The starting design is a nanobody that has yet to settle into any well-defined position on its target, a helix-turn-helix protein from Bacillales. All the structures and binding effects here are computed, not measured, and they could be mistaken. Residues are numbered sequentially along each chain, with no antibody numbering scheme.

Target: MKKEQMSDDFGKMLKKLREERGLSLGRLAGLTGISASYLSRLERSQKKSPGFPKLMVLAEALNVEPWTLVGSSLSWDKGETTDLKELLFNHQIQHNGEILSAETKEILLEILEAILNADWSKESLLQELYEIGELINELKET

Starting nanobody: QVQLQESGGGLVQAGGSLRLSCAASGSKYGFRAMGWYRQAPGKQREFVAISRYFEIDYAGSVKGRFTISRDNAKNTVYLQMNSLEPEDTAVYYCNVYRVVKSYWGQGTQVTVSA

In silico complex, binder last:
């Protein structure tokens, strides 16, 4: 399966939305706290799509939903279903501008599976909490 | 409660192939790592191959001849062993890992005759 070319589509959509609202790069930079140089590189597809915090401030400044910026070809808002494991491992995922390592993704998957599949009964609750706690400790060491 | 069942071992002539399987039951969770170790008579157990979610690694002695794969929906890991040599004769053990715990199968014998 080919990956989407999100960065090219993102830059074009960003420029389109900014110009439709009559905003200069400098004005948009002022509204978002993102440098005009960075915004220019995004629009020219010289930078990959921004991390979630920058995406959210851009969407708010442009008065659009975040998925409008990432394009309709992504499965996020098109009603397509994506397996949880595929979502985690078939994408580079950023948190606070840092790309998550494979190890971090593996531990996150185990945490999510433990939560989703917990029986949460009187007999299992303490054991399930202990296992989740051990996974959190492991996550903090990545 | 996790139980591992290896299969696919047996006797094969040098140059031949075998495919090992290991099915994990008794868990409603996937495993972070699934892999194979082997132990020849009079030797210590040694690493053969491991499959993580992103990463596959092999012992140098089997690289290029053995291929590990997994079917996460069935919680099953496979080891395709090609170009087998008498030095590959060993008991092969399945090993899976989740949440600080490691689980071992009972082993399956692979014998490679000259």
């Amino acid at each position: 399966m080919k990956k989407e070319q999100m960065s090219d589509d993102f830059g074009k959509m960003l420029k389109k939305l900014r110009e439709e609202r009559g905003l200069s790069l400098g004005r948009l930079a002022g509204l978002t706290g993102i440098s005009a140089s960075y915004l220019s590189r995004l629009e020219r597809s010289q930078k990959k799509s921004p991390g979630f915090p920058k995406l959210m401030v851009l969407a708010e400044a442009l008065n659009v939903e975040p998925w409008t910026l990432v394009g309709s070809s992504l499965s996020w808002d098109k009603g397509e279903t994506t397996d949880l494991k595929e979502l985690l491992f078939n994408h580079q995922i950023q948190h606070n501008g840092e790309i998550l390592s494979a190890e971090t993704k593996e531990i996150l998957l185990e945490i999510l599976e433990a939560i989703l599949n917990a029986d949460w009964s009187k007999e299992s609750l303490l054991q399930e909490l202990y296992e989740i706690g051990e996974l959190i400790n492991e996550l903090k060491e990545t | 409660q996790v139980q591992l069942q290896e299969s696919g071992g047996g006797l094969v002539q040098a140059g031949g192939s075998l495919r090992l399987s290991c099915a994990a039951s008794g868990s409603k969770y996937g495993f972070r790592a699934m892999g194979w170790y082997r132990q020849a008579p009079g030797k210590q157990r040694e690493f053969v191959a491991i499959s993580r979610y992103f990463e596959i690694d092999y012992a140098g002695s089997v690289k290029g001849r053995f291929t590990i794969s997994r079917d996460n929906a069935k919680n099953t890991v496979y080891l395709q062993m090609n170009s087998l040599e008498p030095e590959d004769t060993a008991v092969y053990y399945c090993n899976v890992y989740r949440v600080v715990k490691s689980y071992w199968g009972q082993g399956t014998q692979v014998t490679v005759s000259a």

The first step changes the binder by K28->Q + V100->T, with no net effect on predicted binding. The edits remove a positive charge from CDR1 and put a hydroxyl in place of a methyl in CDR3. Neither version docks convincingly, so there are no contacts to compare, and the starting sequence remains the working design.

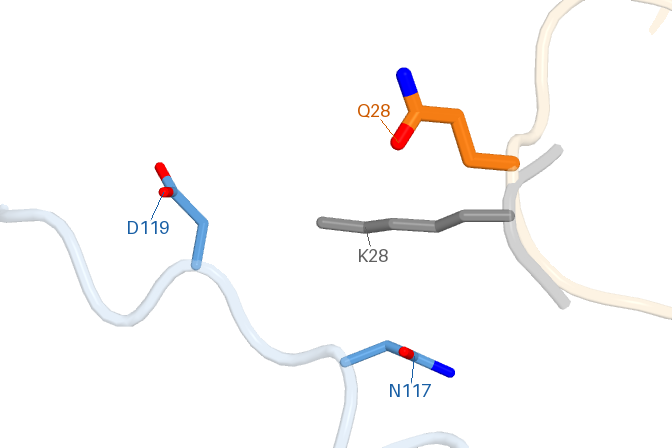
K28->Q near target N117 and D119, with the old side chain in gray, the new one in orange and the target's residues in blue. The close-ups each come from a single predicted structure, whose polar contacts are dashed; the text counts only contacts that most of the models share.

Taken alone, the K28->Q mutant looks like a step backward in the predictions. The threonine at 100 may have been offsetting a cost of losing the lysine, but with the binder still unplaced I can't give a structural reason. The edit is dropped.

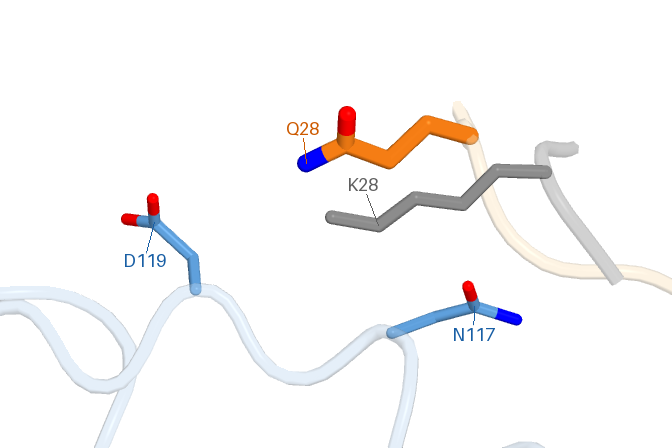
K28->Q with target residues N117 and D119.

Introducing Y53->N into CDR2 lowers the predicted affinity. A broad aromatic ring gives way to a small amide, which offers less surface to bury. That could be the cost, though again there is no reliable pose to check it against. The tyrosine stays.

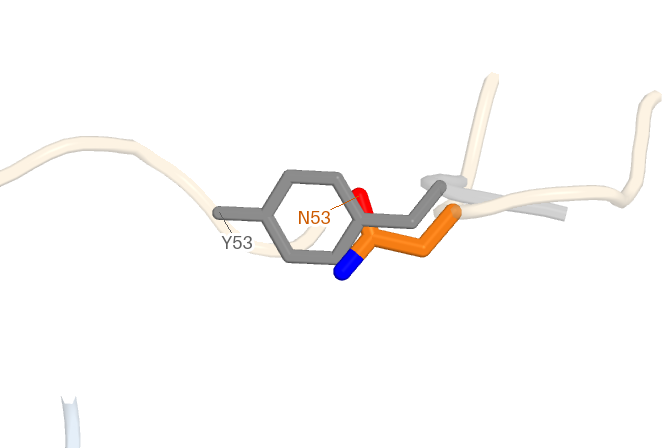
Y53->N, with the old binder laid onto the new pose and no target residue near enough to draw.

Next the binder is changed by G30->E + F54->S + V100->T, and predicted binding improves. Now there is a defined complex to look at, on a helical and largely acidic face of the target. In CDR1, E30 forms a salt bridge with target K85, although it also lies close to the like charge of target E113. In CDR2, S54 rests against target F89 and hydrogen-bonds to target E106, with backbone taking part as well. T100 only grazes target E134 and E138.

The glutamate and serine look the likelier contributors, since one answers a positive charge and the other supplies a compact donor to a carboxylate. The edits arrive together, though, so I can't divide the credit. All three go into the working design.

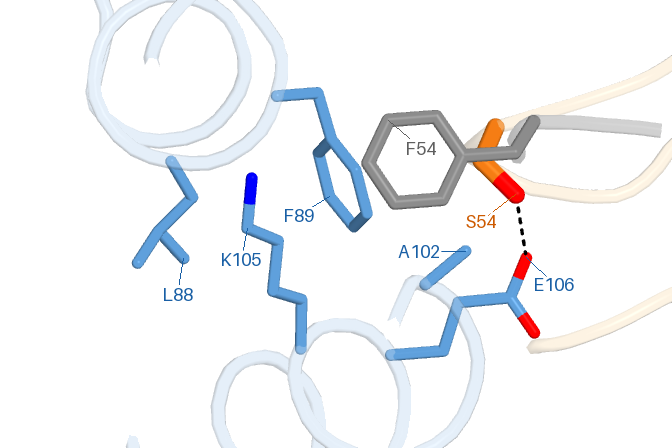
F54->S among target residues L88, F89, A102, K105 and E106.

The E55->G mutant looks like a wash for predicted binding. This CDR2 position makes no lasting contact with the target as either residue. Elsewhere, binder Y29 stops packing against target E113, and binder E30 is no longer close to that same carboxylate. Lost packing and eased repulsion may roughly cancel. The working design keeps E55.

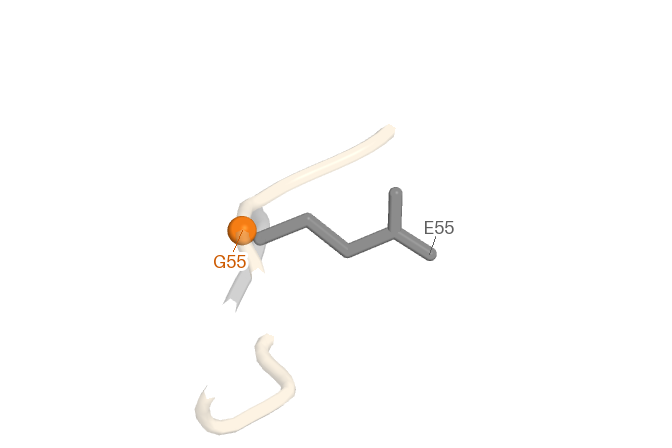
E55->G, with no target residue close enough to be shown.

Introducing E30->Q + I56->T + Y97->K decreases the computed affinity, and the pose becomes uncertain. Glutamine has much the shape of glutamate but lacks the charge that paired with target K85, making it a natural suspect. However, Y97 in CDR3 had been brushing target E138, and I56 in CDR2 could matter to the loop even without a stable contact of its own. None of these edits is kept.

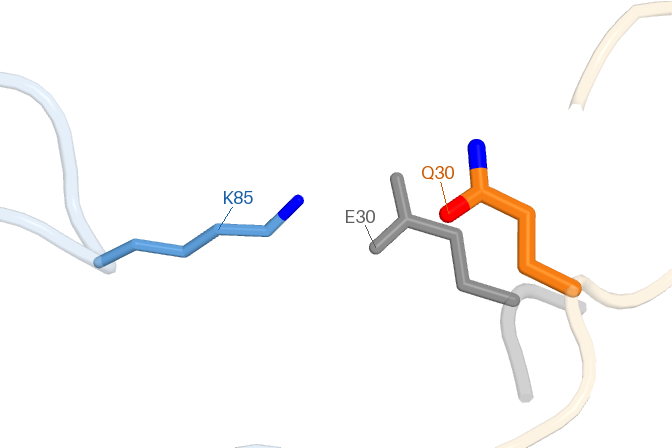
E30->Q beside target K85.

When the binder is changed by E30->K + R32->S + Y97->N, predicted binding is severely impaired and no clear docking survives. A lysine at 30 would face target K85 with a like charge. R32, also in CDR1, had been lying against target E106 and E110 and forming salt bridges with E110 and E138, a reach that serine cannot match. The light touch of Y97 on target E138 goes too. Either CDR1 edit could plausibly account for much of the loss, and the set is discarded.

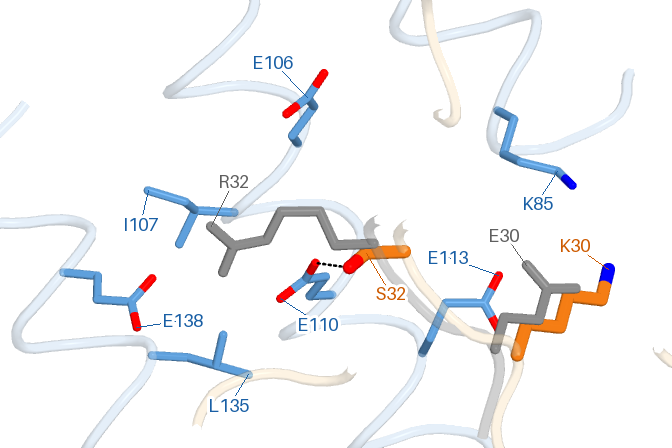
R32->S and E30->K with target residues including K85, E106, E110, E113 and E138.

Honestly, the Y53->H mutant looks like a long step backward in the predictions. In the working design, Y53 packs against target K85, F89, E106 and L109, a patch built from hydrophobic side chains and the carbon stems of charged ones. With histidine the binder loses its defined position. I infer that a smaller, more polar ring covers this patch poorly, so tyrosine stays.

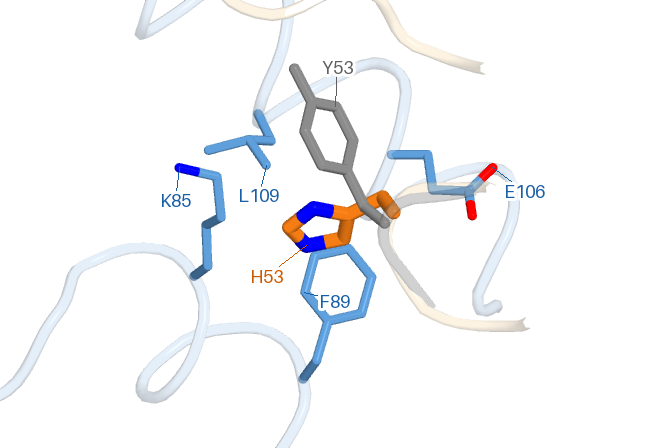
Y53->H laid onto the earlier design's pose, with target K85, F89, E106 and L109.

Introducing S54->K sharply reduces the predicted affinity and leaves the docking unresolved. On charge alone, lysine might seem a good partner for target E106. But serine hydrogen-bonds to that residue at short range while tucked against target F89, and a long side chain probably cannot preserve the arrangement. Serine is retained.

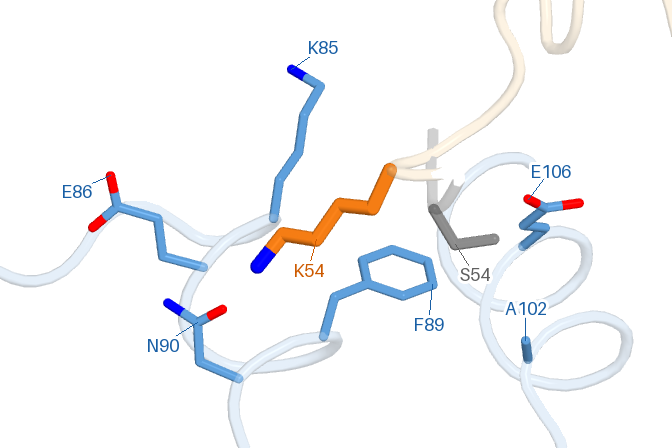
S54->K laid onto the earlier design's pose, near target residues including E86, F89, N90 and E106.

Changing the binder by Y53->E brings a large predicted impairment, again without a dependable pose. Glutamate could in principle pair with target K85, but it gives up the ring that lay on target F89 and L109 and brings a negative charge toward target E106. The patch seems to need covering more than it needs an ion pair. The working design is unchanged.

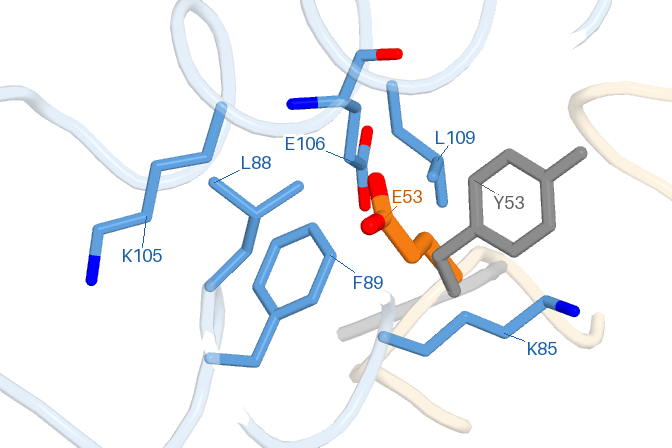
Y53->E laid onto the earlier design's pose, with target residues including K85, F89, E106 and L109.

The R32->M + R98->P mutant looks far weaker as modelled, and its placement is no longer clear. Methionine might mimic some of the packing of R32 on target E106 and E110, but it cannot form the salt bridges to E110 and E138. In CDR3, proline removes the salt bridge from R98 to target E131 and constrains the backbone as well. Stripping positive charge from opposite this acidic surface is a likely explanation, though the edits can't be separated. Both arginines stay.

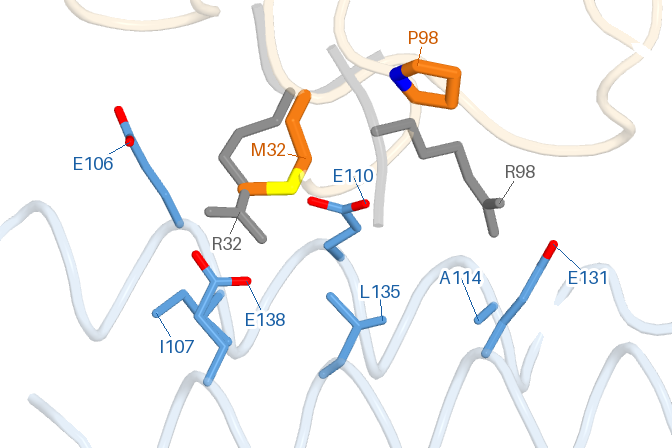
R32->M and R98->P laid onto the earlier design's pose, with target residues including E106, E110, E131 and E138.

Introducing K28->Q + S102->D greatly increases the predicted affinity. The local contacts don't explain it. K28 had a salt bridge to target D119 and a hydrogen bond to the backbone of target N117, whereas Q28 only skims N117. Position 102, in CDR3, has no persistent contact before or after.

The gains appear elsewhere. Binder Y29 now packs on target E110 and hydrogen-bonds to it, R32 picks up target I107, and E30 is clear of target E113, while V99 gives up its packing on target L135. Perhaps releasing the lysine's hold lets CDR1 seat better. But K28->Q alone was unfavorable in the starting sequence and S102->D is not tested alone, so the credit belongs to the pair. Both join the working design.

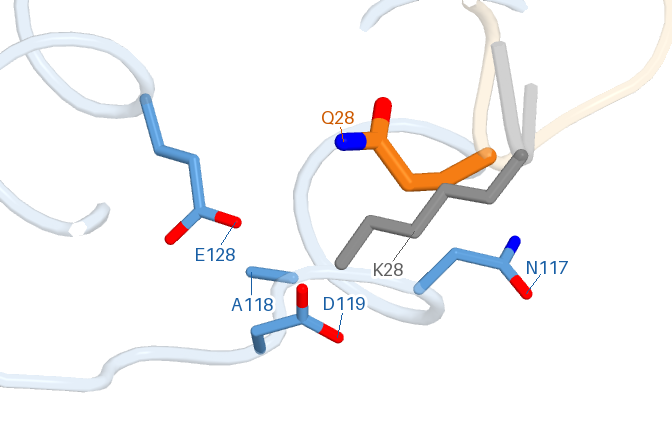
K28->Q with target residues N117, A118, D119 and E128.

With the binder changed by Y53->R, what follows is a steep fall in predicted binding and the loss of a settled pose. Arginine is large and could reach for target E106, yet it would also bring positive charge near target K85, and it is a poor substitute for a ring on target F89 and L109. Histidine and both signs of charge have now fared badly here, which suggests that tyrosine's shape and nonpolar face are what count. The edit is set aside.

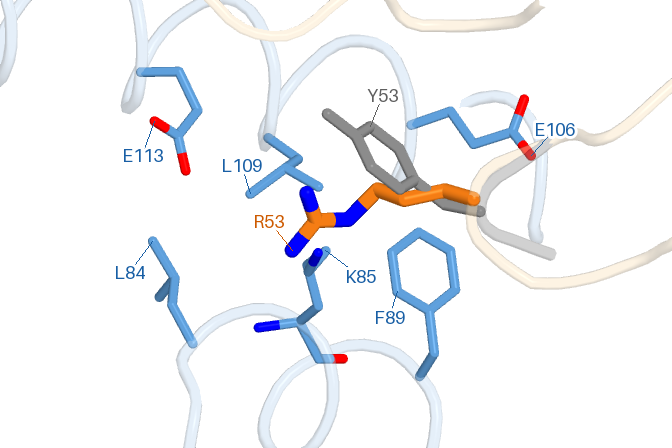
Y53->R laid onto the earlier design's pose, with target residues including K85, F89, E106, L109 and E113.

The Y53->F + S54->W mutant looks like a major setback in the predictions, with no trustworthy docking. Phenylalanine keeps the ring at 53 and loses only the hydroxyl. Tryptophan is much more drastic, putting a bulky indole where serine fitted against target F89 and hydrogen-bonded to target E106. I suspect the tryptophan, given how lysine behaved there, but this step cannot tell us whether the tyrosine hydroxyl is dispensable. Neither edit is carried forward.

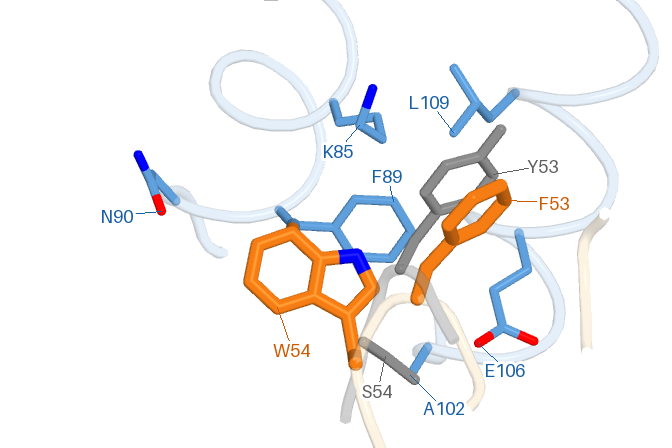
Y53->F and S54->W with target residues including F89, N90, A102, E106 and L109.

Introducing Y29->L + S54->N cuts the computed affinity heavily, and the pose again becomes unreliable. Y29 had been lying along target E110, E113 and A114 and hydrogen-bonding to E110. Leucine has less reach and no hydroxyl. Asparagine at 54 can still donate hydrogen bonds, but it may be too large or wrongly angled for serine's place by target F89 and E106. Either edit could be responsible, and both are dropped.

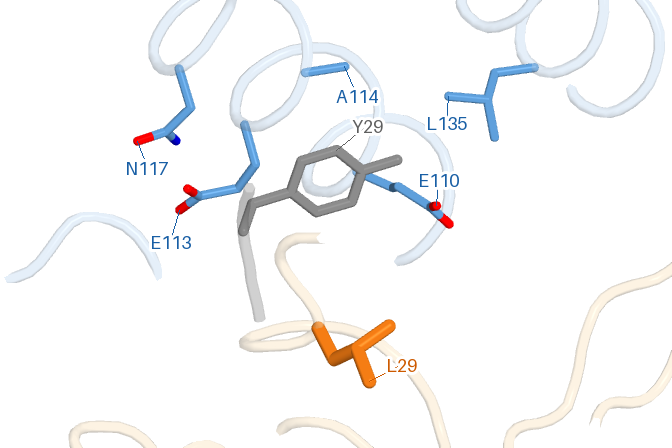
Y29->L laid onto the earlier design's pose, with target E110, E113, A114, N117 and L135.

The binder is changed by E55->G once more, now with Q28 and D102 in place, and predicted binding is enhanced. Position 55 still makes no sustained contact, but nearby Y53 trades its packing on target K85 for packing on target E110. Glycine may let CDR2 adjust, or shedding a negative charge may help against this acidic face. The same edit made no real difference earlier, so its value appears to depend on the rest of the binder. It is kept.

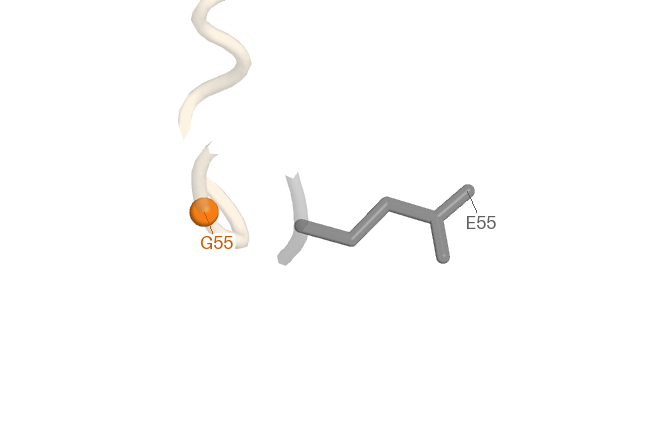
E55->G, with no target residue within drawing distance.

This leaves the best design of the run, carrying K28->Q + G30->E + F54->S + E55->G + V100->T + S102->D. It is predicted to bind far better than the start, with a well-defined interface.

Final nanobody: QVQLQESGGGLVQAGGSLRLSCAASGSQYEFRAMGWYRQAPGKQREFVAISRYSGIDYAGSVKGRFTISRDNAKNTVYLQMNSLEPEDTAVYYCNVYRVTKDYWGQGTQVTVSA

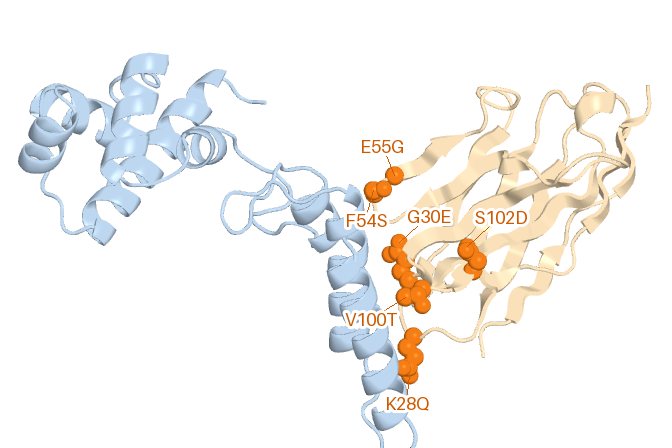
The whole final complex, with the target in pale blue, the binder in pale orange and the side chains that differ from the start as orange spheres.

What the predictions favor against this target is a binder that pairs with its helical glutamates while covering the nonpolar surface between them. In CDR1, that means arginine at 32 bridging target E110 and E138, and tyrosine at 29 hydrogen-bonding to target E110 and lying along E113, A114 and N117. An acid at 30 meets target K85. In CDR3, R98 pairs with target E131, V99 makes a backbone hydrogen bond to target E110, and Y97 and T100 engage target E138. These preferences rest on modelled contacts and combined edits, so they are less firmly established individually.

The clearest evidence is in CDR2, where R52 rests on target E106. Position 53 favors tyrosine, spread over target F89, E106, L109 and E110, and position 54 favors a small hydrogen-bonding serine beside target F89 and E106. The predictions argue against charged or smaller polar residues at 53, larger residues at 54, and giving up the charges at 30, 32 and 98. They also caution against adding positive charge simply because the surface is acidic: it fares badly at 53 and 54, and the best design does without the salt bridge from binder K28 to target D119.